# Tuning a minibinder against the rhodanese domain of M-phase inducer phosphatase 3

The starting design was an 84-residue minibinder that laid three helices and a short strand against the rhodanese domain of human M-phase inducer phosphatase 3. Every structure and binding outcome described here was predicted by computer, and none was measured.

Target sequence: LIEKFYVIDCRYPYEYLGGHIQGALNLYSQEELFNFFLKKPIVPLDTQKRIIIVFHCEFSSERGPRMCRCLREEDRSLNQYPALYYPELYILKGGYRDFFPEYMELCE

Starting binder: MKKSKKEKKERRKKIRRIMKKLKKLRGLKSNQELGEDPYIKAATMIKEYYEKNNIKSDGIYEINLISDMIAALEQLLAEAKAAQ

Computed backbone of the complex, before any changes:
Amino acid sequence: LIEKFYVIDCRYPYEYLGGHIQGALNLYSQEELFNFFLKKPIVPLDTQKRIIIVFHCEFSSERGPRMCRCLREEDRSLNQYPALYYPELYILKGGYRDFFPEYMELCE
Amino acid sequence: MKKSKKEKKERRKKIRRIMKKLKKLRGLKSNQELGEDPYIKAATMIKEYYEKNNIKSDGIYEINLISDMIAALEQLLAEAKAAQ
């Protein structure tokens, strides 16, 4: 049912290199985010399959939610309503600071 | 609830217990192989909840690291038991 998922770690590189969620991509600027997702949009091969993007930062109170909204806003500007390349965006509430102590087995 | 701090402690204990059970049921030593990642399972359950209850959304959702993740872990555990 899910064709592809991405976990976007919006922290600075030194934070990411110090430990991150397994498989997370470190995208910490709008330019990087747009280049990865919008320059050549990722299209599901099967209309029933989903592409899911999960954003977080250290606390997910500022940078993560902002990056999420930036992607949505640019996605809206590139498409005619109601179309979106990425209609499912998620924010990991509490960020890496709260995630690691509980779920360290899912980190590297 | 007047014992919310004690309930938080019990929730953290529950998370660890479920994750250990999932690892055991999968019969492998890999800590990284819980099958579907819990936060991805949580995302699926959250969207289904919004749809089932006709809650309006702009397609931006939040995953709660305690409640949503526990629900996801419990569902993954149930699926792993059913697969045996």

The binder's strand and the loop before it, Gly59 to Ile63, paired backbone to backbone with target Leu89, Ile91 and Lys93. At one end, binder Asp58 formed salt bridges with target Arg72 and Arg76. At the other, binder Leu65 nestled against target Leu92 and Phe99. The binder's second helix covered target Phe5 and Tyr90, while its first and third helices met target Tyr103.

## Y39L + N64D + I70L

Binder Tyr39 rested on target Val7, Ile21 and Phe99. Binder Asn64 only grazed target Lys93, and binder Ile70 had no lasting contact. With these mutations, the predicted affinity rose.

The new Leu39 lay against target Phe5, as binder Glu36 now did too. Asp64 still grazed target Lys93, and Leu70 brushed target Tyr103. A smaller side chain at 39 may have let the helix settle, though no mutation was tested alone. This mutant became the parent sequence.

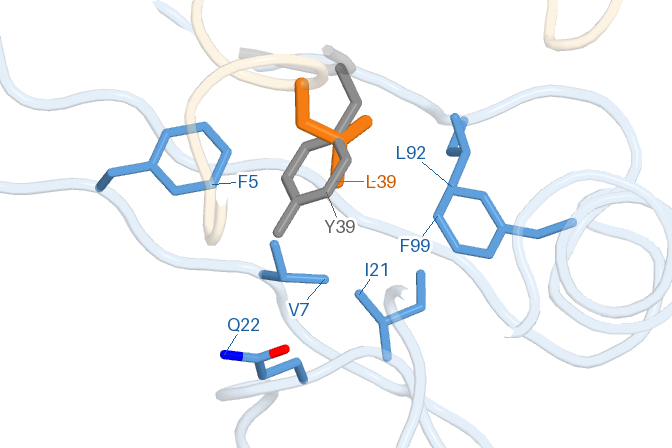
Y39L, with the old side chain in gray, the new one in orange, and target residues including Phe5, Val7 and Phe99 in blue. These views use one predicted model apiece and draw its polar contacts as dashes; some don't hold up in repeat predictions, and the text doesn't count them.

## Q32H + I40Y + G59D

Binder Gln32 hydrogen-bonded with target Gln22, Ile40 touched target Ile2 and Phe5, and the Gly59 backbone bonded to target Arg72 and Leu89. Next to the parent sequence, this mutant was predicted to bind far worse.

No reliable binding arrangement emerged, so the cause is uncertain. Tyrosine may have been too bulky, or the loop may have needed glycine's flexibility.

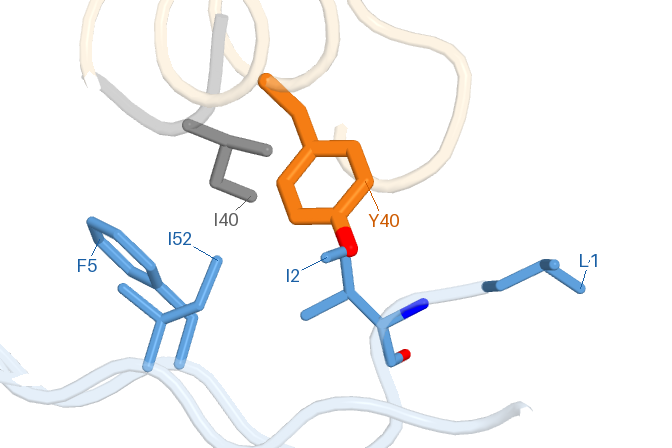
I40Y, overlaid on the parent sequence's pose, near target Ile2, Phe5 and Ile52.

## E36D + K47Q + L65F

Binder Glu36 leaned on target Phe5, Lys47 formed a salt bridge with target Glu88, and Leu65 sat among target Leu92, Lys93, Gly94, Asp98, Phe99 and Tyr103. Modelled binding deteriorated sharply.

Asp36 lost touch with the target, while Gln47 hydrogen-bonded to target Arg50 and Glu88. Phe65 kept only target Leu92, Phe99 and Tyr103. The ring may have fitted poorly, but the lost salt bridge could also have mattered.

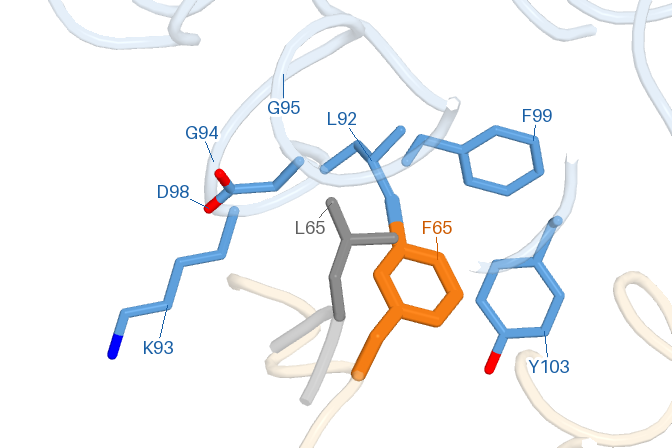
L65F among target Leu92, Phe99 and Tyr103.

## T44Q + D58W

Binder Thr44 hydrogen-bonded to target Arg50, and Asp58 paired with target Arg72 and Arg76. The mutant was expected to bind far less strongly.

It could not be placed on the target with confidence. Tryptophan cannot balance the arginines' positive charge as aspartate does, a plausible cost, although T44Q may have contributed.

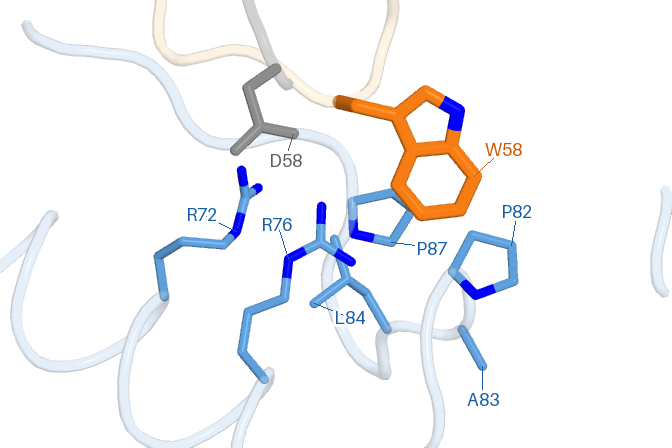
D58W beside target Arg72 and Arg76.

## I15K + Y61V

Binder Ile15 lay against target Tyr103, while Tyr61 joined the strand pairing and covered target Tyr90. The computed affinity sank far below that of the parent sequence.

Again the prediction gave no trustworthy complex. A charge in place of a hydrophobic contact, less cover for target Tyr90, or both could have been responsible.

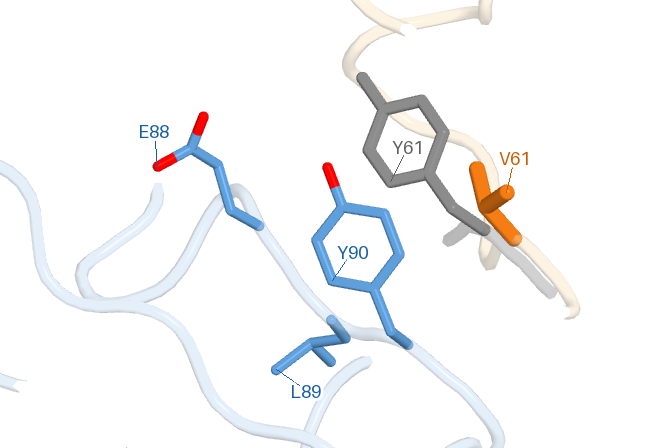
Y61V alongside target Glu88, Leu89 and Tyr90.

## P38A

Pro38, in the binder's second helix, touched target Leu106. With P38A, the predicted affinity rose.

Ala38 made no persistent contact itself, but binder Gln32 now settled against target Gln22 and Gly23, and binder Asn31 moved its hydrogen bond to the backbone of target Glu105. Proline lacks the backbone NH used in helical hydrogen bonds, so removing it probably helped the helix seat itself. The mutation was carried forward.

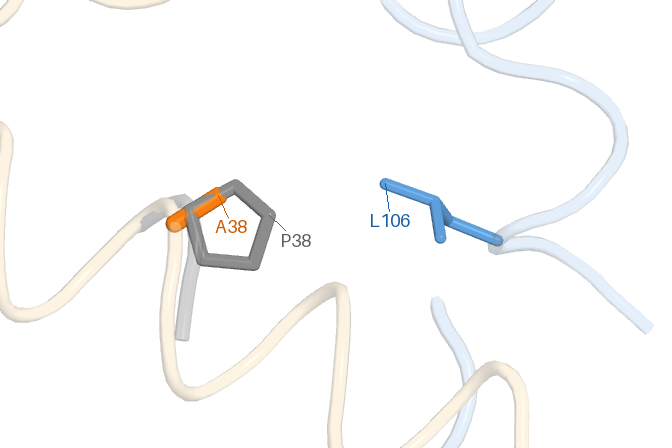
P38A near target Leu106.

## I15Y + D58W + Y61F

Binder Ile15 met target Tyr103, Asp58 held target Arg72 and Arg76, and Tyr61 rested on target Tyr90. Compared with the parent sequence, the mutant was modelled as binding far worse.

The binder shifted on the target. Its Tyr15 and Phe61 kept the old contacts, but Trp58 found no stable partner, and the Gly59 backbone let go of target Arg72. That points toward the lost aspartate without isolating it.

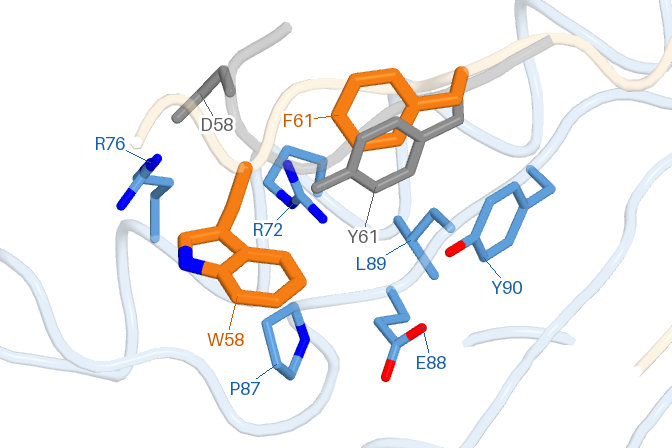
Y61F and D58W with target Arg72, Arg76 and Tyr90.

## I40L + A43L

Binder Ile40 contacted target Ile2 and Phe5, and a turn along the helix, Ala43 sat close against target Tyr90. Predicted binding deteriorated.

Leu43 reached further, to target Ile52 and Val54, but Leu40 lost target Ile2. The hydrogen bonds from binder Thr44 to target Arg50 and binder Gly59 to target Arg72 also disappeared. Extra bulk at 43 may have gained packing at its neighbors' expense.

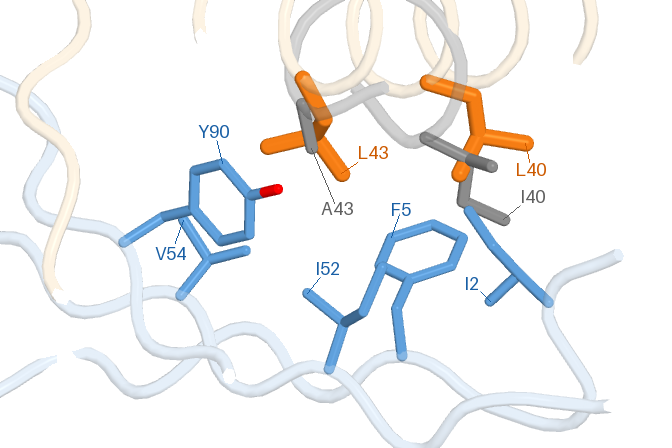
A43L and I40L among target Ile2, Phe5, Ile52, Val54 and Tyr90.

## E62V

Glu62, on the binder's strand, only skimmed target Ile91 and Lys93. The E62V mutant was expected to bind about as strongly as the parent sequence.

Val62 lay against target Lys93. Valine suits strands, but this modest contact apparently added little, and the parent sequence stayed as it was.

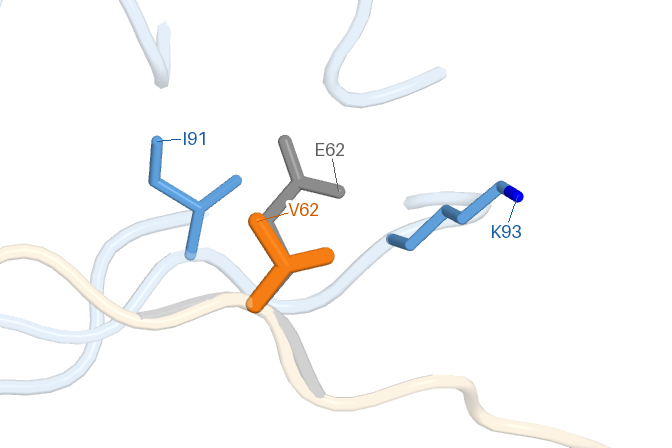
E62V beside target Ile91 and Lys93.

## E62V + L65V

Here E62V was joined by a mutation at binder Leu65, which lay across target Leu92 to Gly94, Asp98 and Phe99, its backbone bonded to target Tyr103. The computed affinity rose above that of the parent sequence.

Val65 kept most of that packing and made a backbone hydrogen bond with target Lys93, extending the strand pairing. Binder Leu70 and Leu73 now engaged target Tyr103. Since E62V alone had been neutral, L65V probably drove the gain, perhaps because the shorter side chain let the backbones draw together. Both mutations entered the parent sequence.

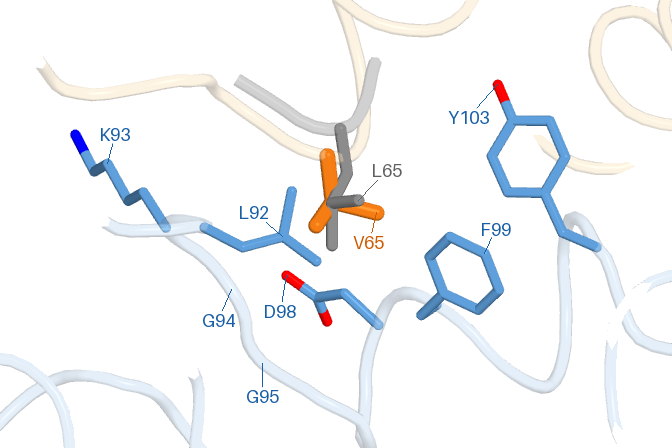
L65V among target Leu92, Lys93, Gly94, Asp98 and Phe99.

## S4K + A38L + I40V

Binder Ser4 and Ala38 had no regular partners, while Ile40 touched target Ile2 and Phe5. With these mutations, the predicted affinity stayed about where it was.

Lys4 remained free, Val40 preserved the old contacts, and Leu38 reached target Tyr103. However, binder Leu70 and Leu73 lost that same tyrosine, so gains and losses may have cancelled. The mutations were not kept.

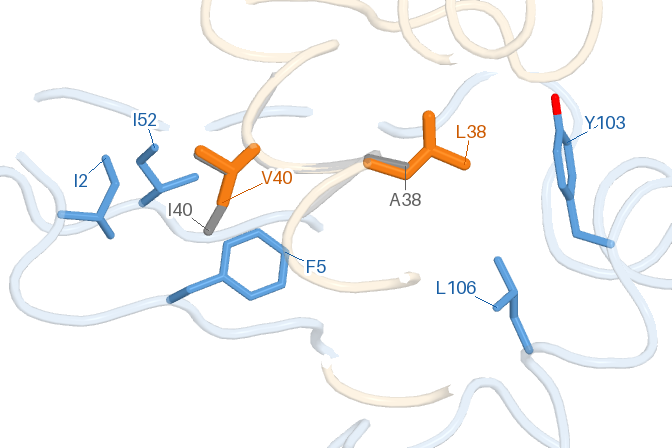
I40V and A38L with target Ile2, Phe5 and Tyr103.

## Q32E + E36K

Binder Gln32 sat against target Gln22 and Gly23, and Glu36 against target Phe5. The mutant was predicted to bind about equally well.

Both new residues kept those contacts, which suggests that they depended on backbone and side-chain carbons more than on charge. The parent sequence was retained.

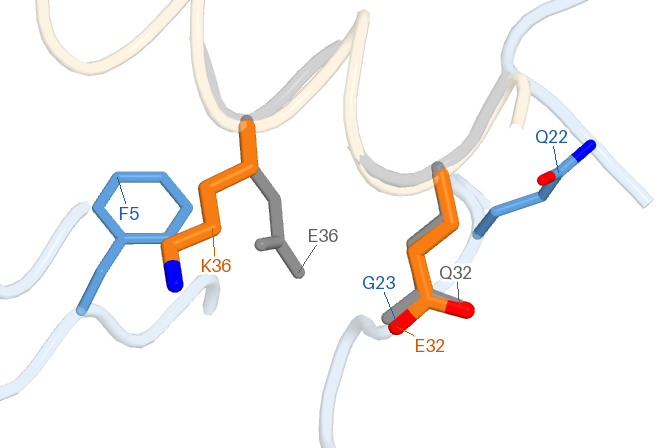
Q32E and E36K near target Phe5, Gln22 and Gly23.

## K8N + I66A + M69S

Binder Lys8 grazed target Glu102, Ile66 leaned on target Asp98 and Glu102, and Met69 on target Tyr103. Modelled binding weakened.

Asn8 and Ala66 had no consistent contacts, although Ser69 still touched target Tyr103. Trimming nonpolar surface at both 66 and 69 may have left this target helix too thinly covered.

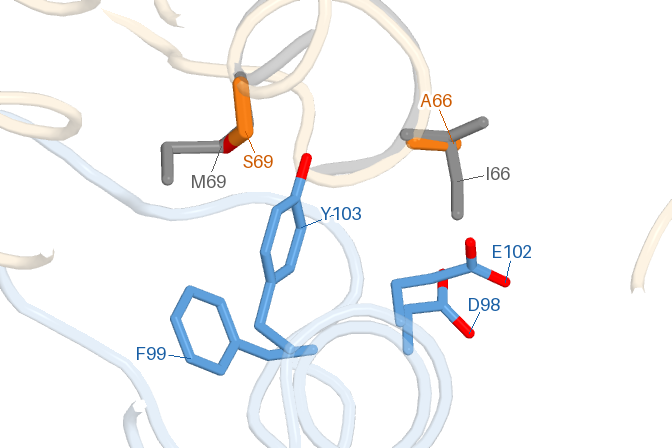
M69S and I66A facing target Asp98, Glu102 and Tyr103.

## I15Y + Q32S + L39M

Binder Ile15 touched target Tyr103, Gln32 met target Gln22 and Gly23, and Leu39 met target Phe5. The mutant was expected to bind less strongly.

Tyr15 added a hydrogen bond to target Glu105 and Met39 reached target Val7, while Ser32 lost target Gly23. Binder Leu70 and Leu73 left target Tyr103, and binder Met19 left target Leu106. The larger ring at 15 may have disturbed that packing.

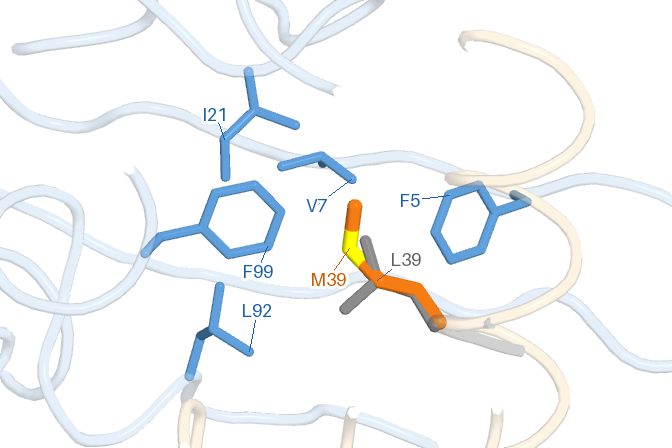
L39M among target Phe5, Val7, Ile21 and Phe99.

## K8G

Lys8, in the binder's first helix, made only glancing contact with target Glu102. The mutant's computed affinity stayed roughly level with that of the parent sequence.

Gly8 did not engage the target, and a few contacts shifted elsewhere. The lysine apparently contributed little, and the mutation was not adopted.

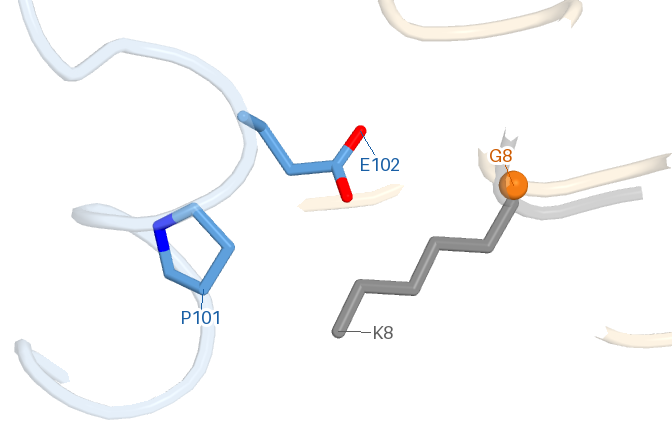
K8G near target Pro101 and Glu102.

## M19L + I66S

Binder Met19 rested on target Glu105 and Leu106, and Ile66 on target Asp98 and Glu102. With both mutated, the predicted affinity hardly moved.

Leu19 merely brushed target Glu105 and Ser66 lost contact, but binder Arg11 and Ile15 closed in on target Glu102, possibly compensating. The parent sequence stood.

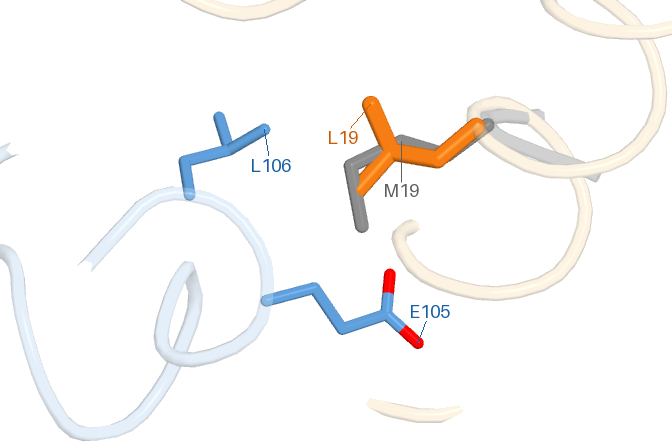
M19L beside target Glu105 and Leu106.

## K8R + I15R + I63T

Binder Lys8 skimmed target Glu102, Ile15 touched target Tyr103, and Ile63 lay on target Tyr90 and Leu92 within the strand pairing. Next to the parent sequence, this mutant was modelled as binding worse.

Arg8 found no partner, and Arg15 contacted target Glu102 and Tyr103. Thr63 kept the backbone bonds but lost target Tyr90. Putting polar side chains at the hydrophobic positions 15 and 63 was the likely cost, though their effects could not be separated.

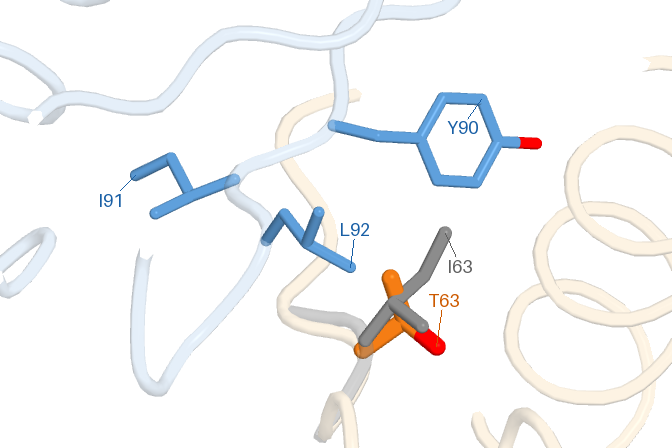
I63T against target Tyr90, Ile91 and Leu92.

## R11K + T44E + K47Y

Binder Arg11 formed a salt bridge with target Glu102, Thr44 hydrogen-bonded to target Arg50, and Lys47 lay against target Glu88. Predicted binding deteriorated greatly.

Lys11 lost the salt bridge, and Glu44 touched target Ile2 instead of pairing with the arginine. Tyr47 spanned target Arg50 and Glu88, while binder Met19 came away from target Glu105 and Leu106. Larger residues at 44 and 47 may have unseated the helices, though R11K could share the blame.

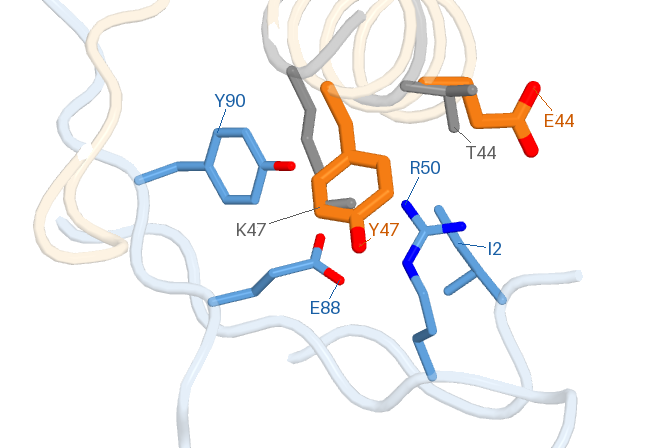
K47Y and T44E with target Ile2, Arg50 and Glu88.

## Y61R

Binder Tyr61 made backbone bonds with target Leu89 and Ile91 and lay over target Tyr90. The Y61R mutant was expected to bind about as strongly as the parent sequence.

Arg61 kept those contacts and added a hydrogen bond to target Tyr90, while binder Gly59 lost its bond to target Arg72. A long side chain could apparently stand in for the ring. The mutation was not carried forward.

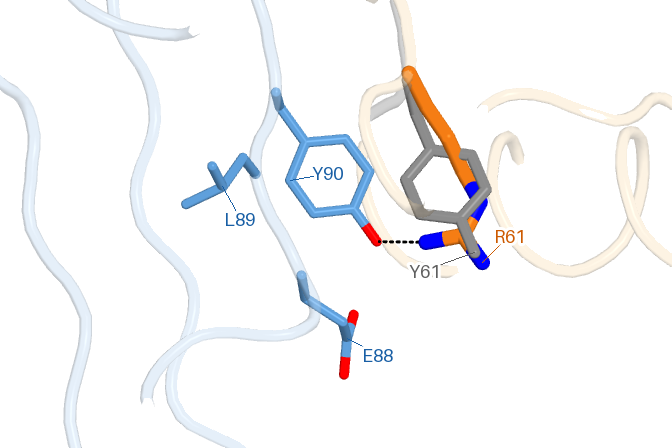
Y61R alongside target Glu88, Leu89 and Tyr90.

## P38A + Y39L + E62V + N64D + L65V + I70L

The best design overall carried these mutations. It was predicted to bind far better than the starting design, with a confidently modelled interface.

Final binder: MKKSKKEKKERRKKIRRIMKKLKKLRGLKSNQELGEDALIKAATMIKEYYEKNNIKSDGIYVIDVISDMLAALEQLLAEAKAAQ

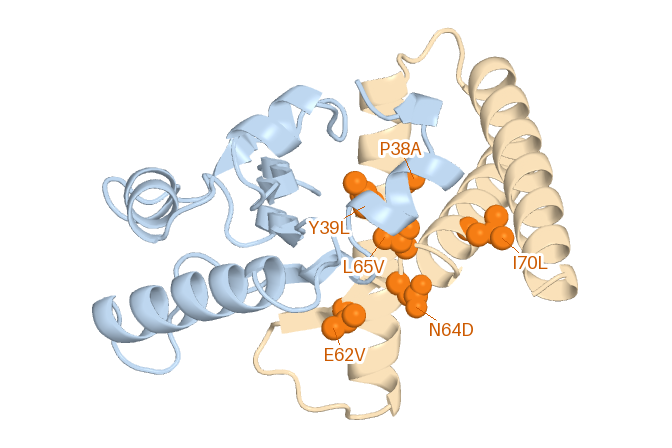
The final complex, with the target in pale blue, the binder in pale orange, and side chains that differ from the start as orange spheres.

## What this target wants from a binder

The predictions favored a binder strand paired with target Leu89 to Lys93, with hydrophobic support from binder Ile60 and Ile63. Tyrosine or arginine at binder position 61 covered target Tyr90. At one end of the strand, the best designs kept binder Asp58 facing target Arg72 and Arg76, with glycine next to it. At the other, compact valine at binder position 65 was preferred to leucine.

In the binder's second helix, the predictions favored alanine over proline at 38, moderate aliphatic residues at 39 and 40 against target Phe5, and retention of Ala43, Thr44 and Lys47. Target Tyr103 was best surrounded by the binder's nonpolar Ile15, Met69, Leu70 and Leu73. Binder positions 8, 19, 32, 36, 62 and 66 each tolerated at least one substitution.

The predictions argued against losing the binder's negative charge at 58, adding bulk at 43, 44 or 59, placing aromatic rings at 40, 47 or 65, and putting more polar residues at 15 or 63. Each of those warnings came from mutants with several mutations, so none is firmly tied to a single position.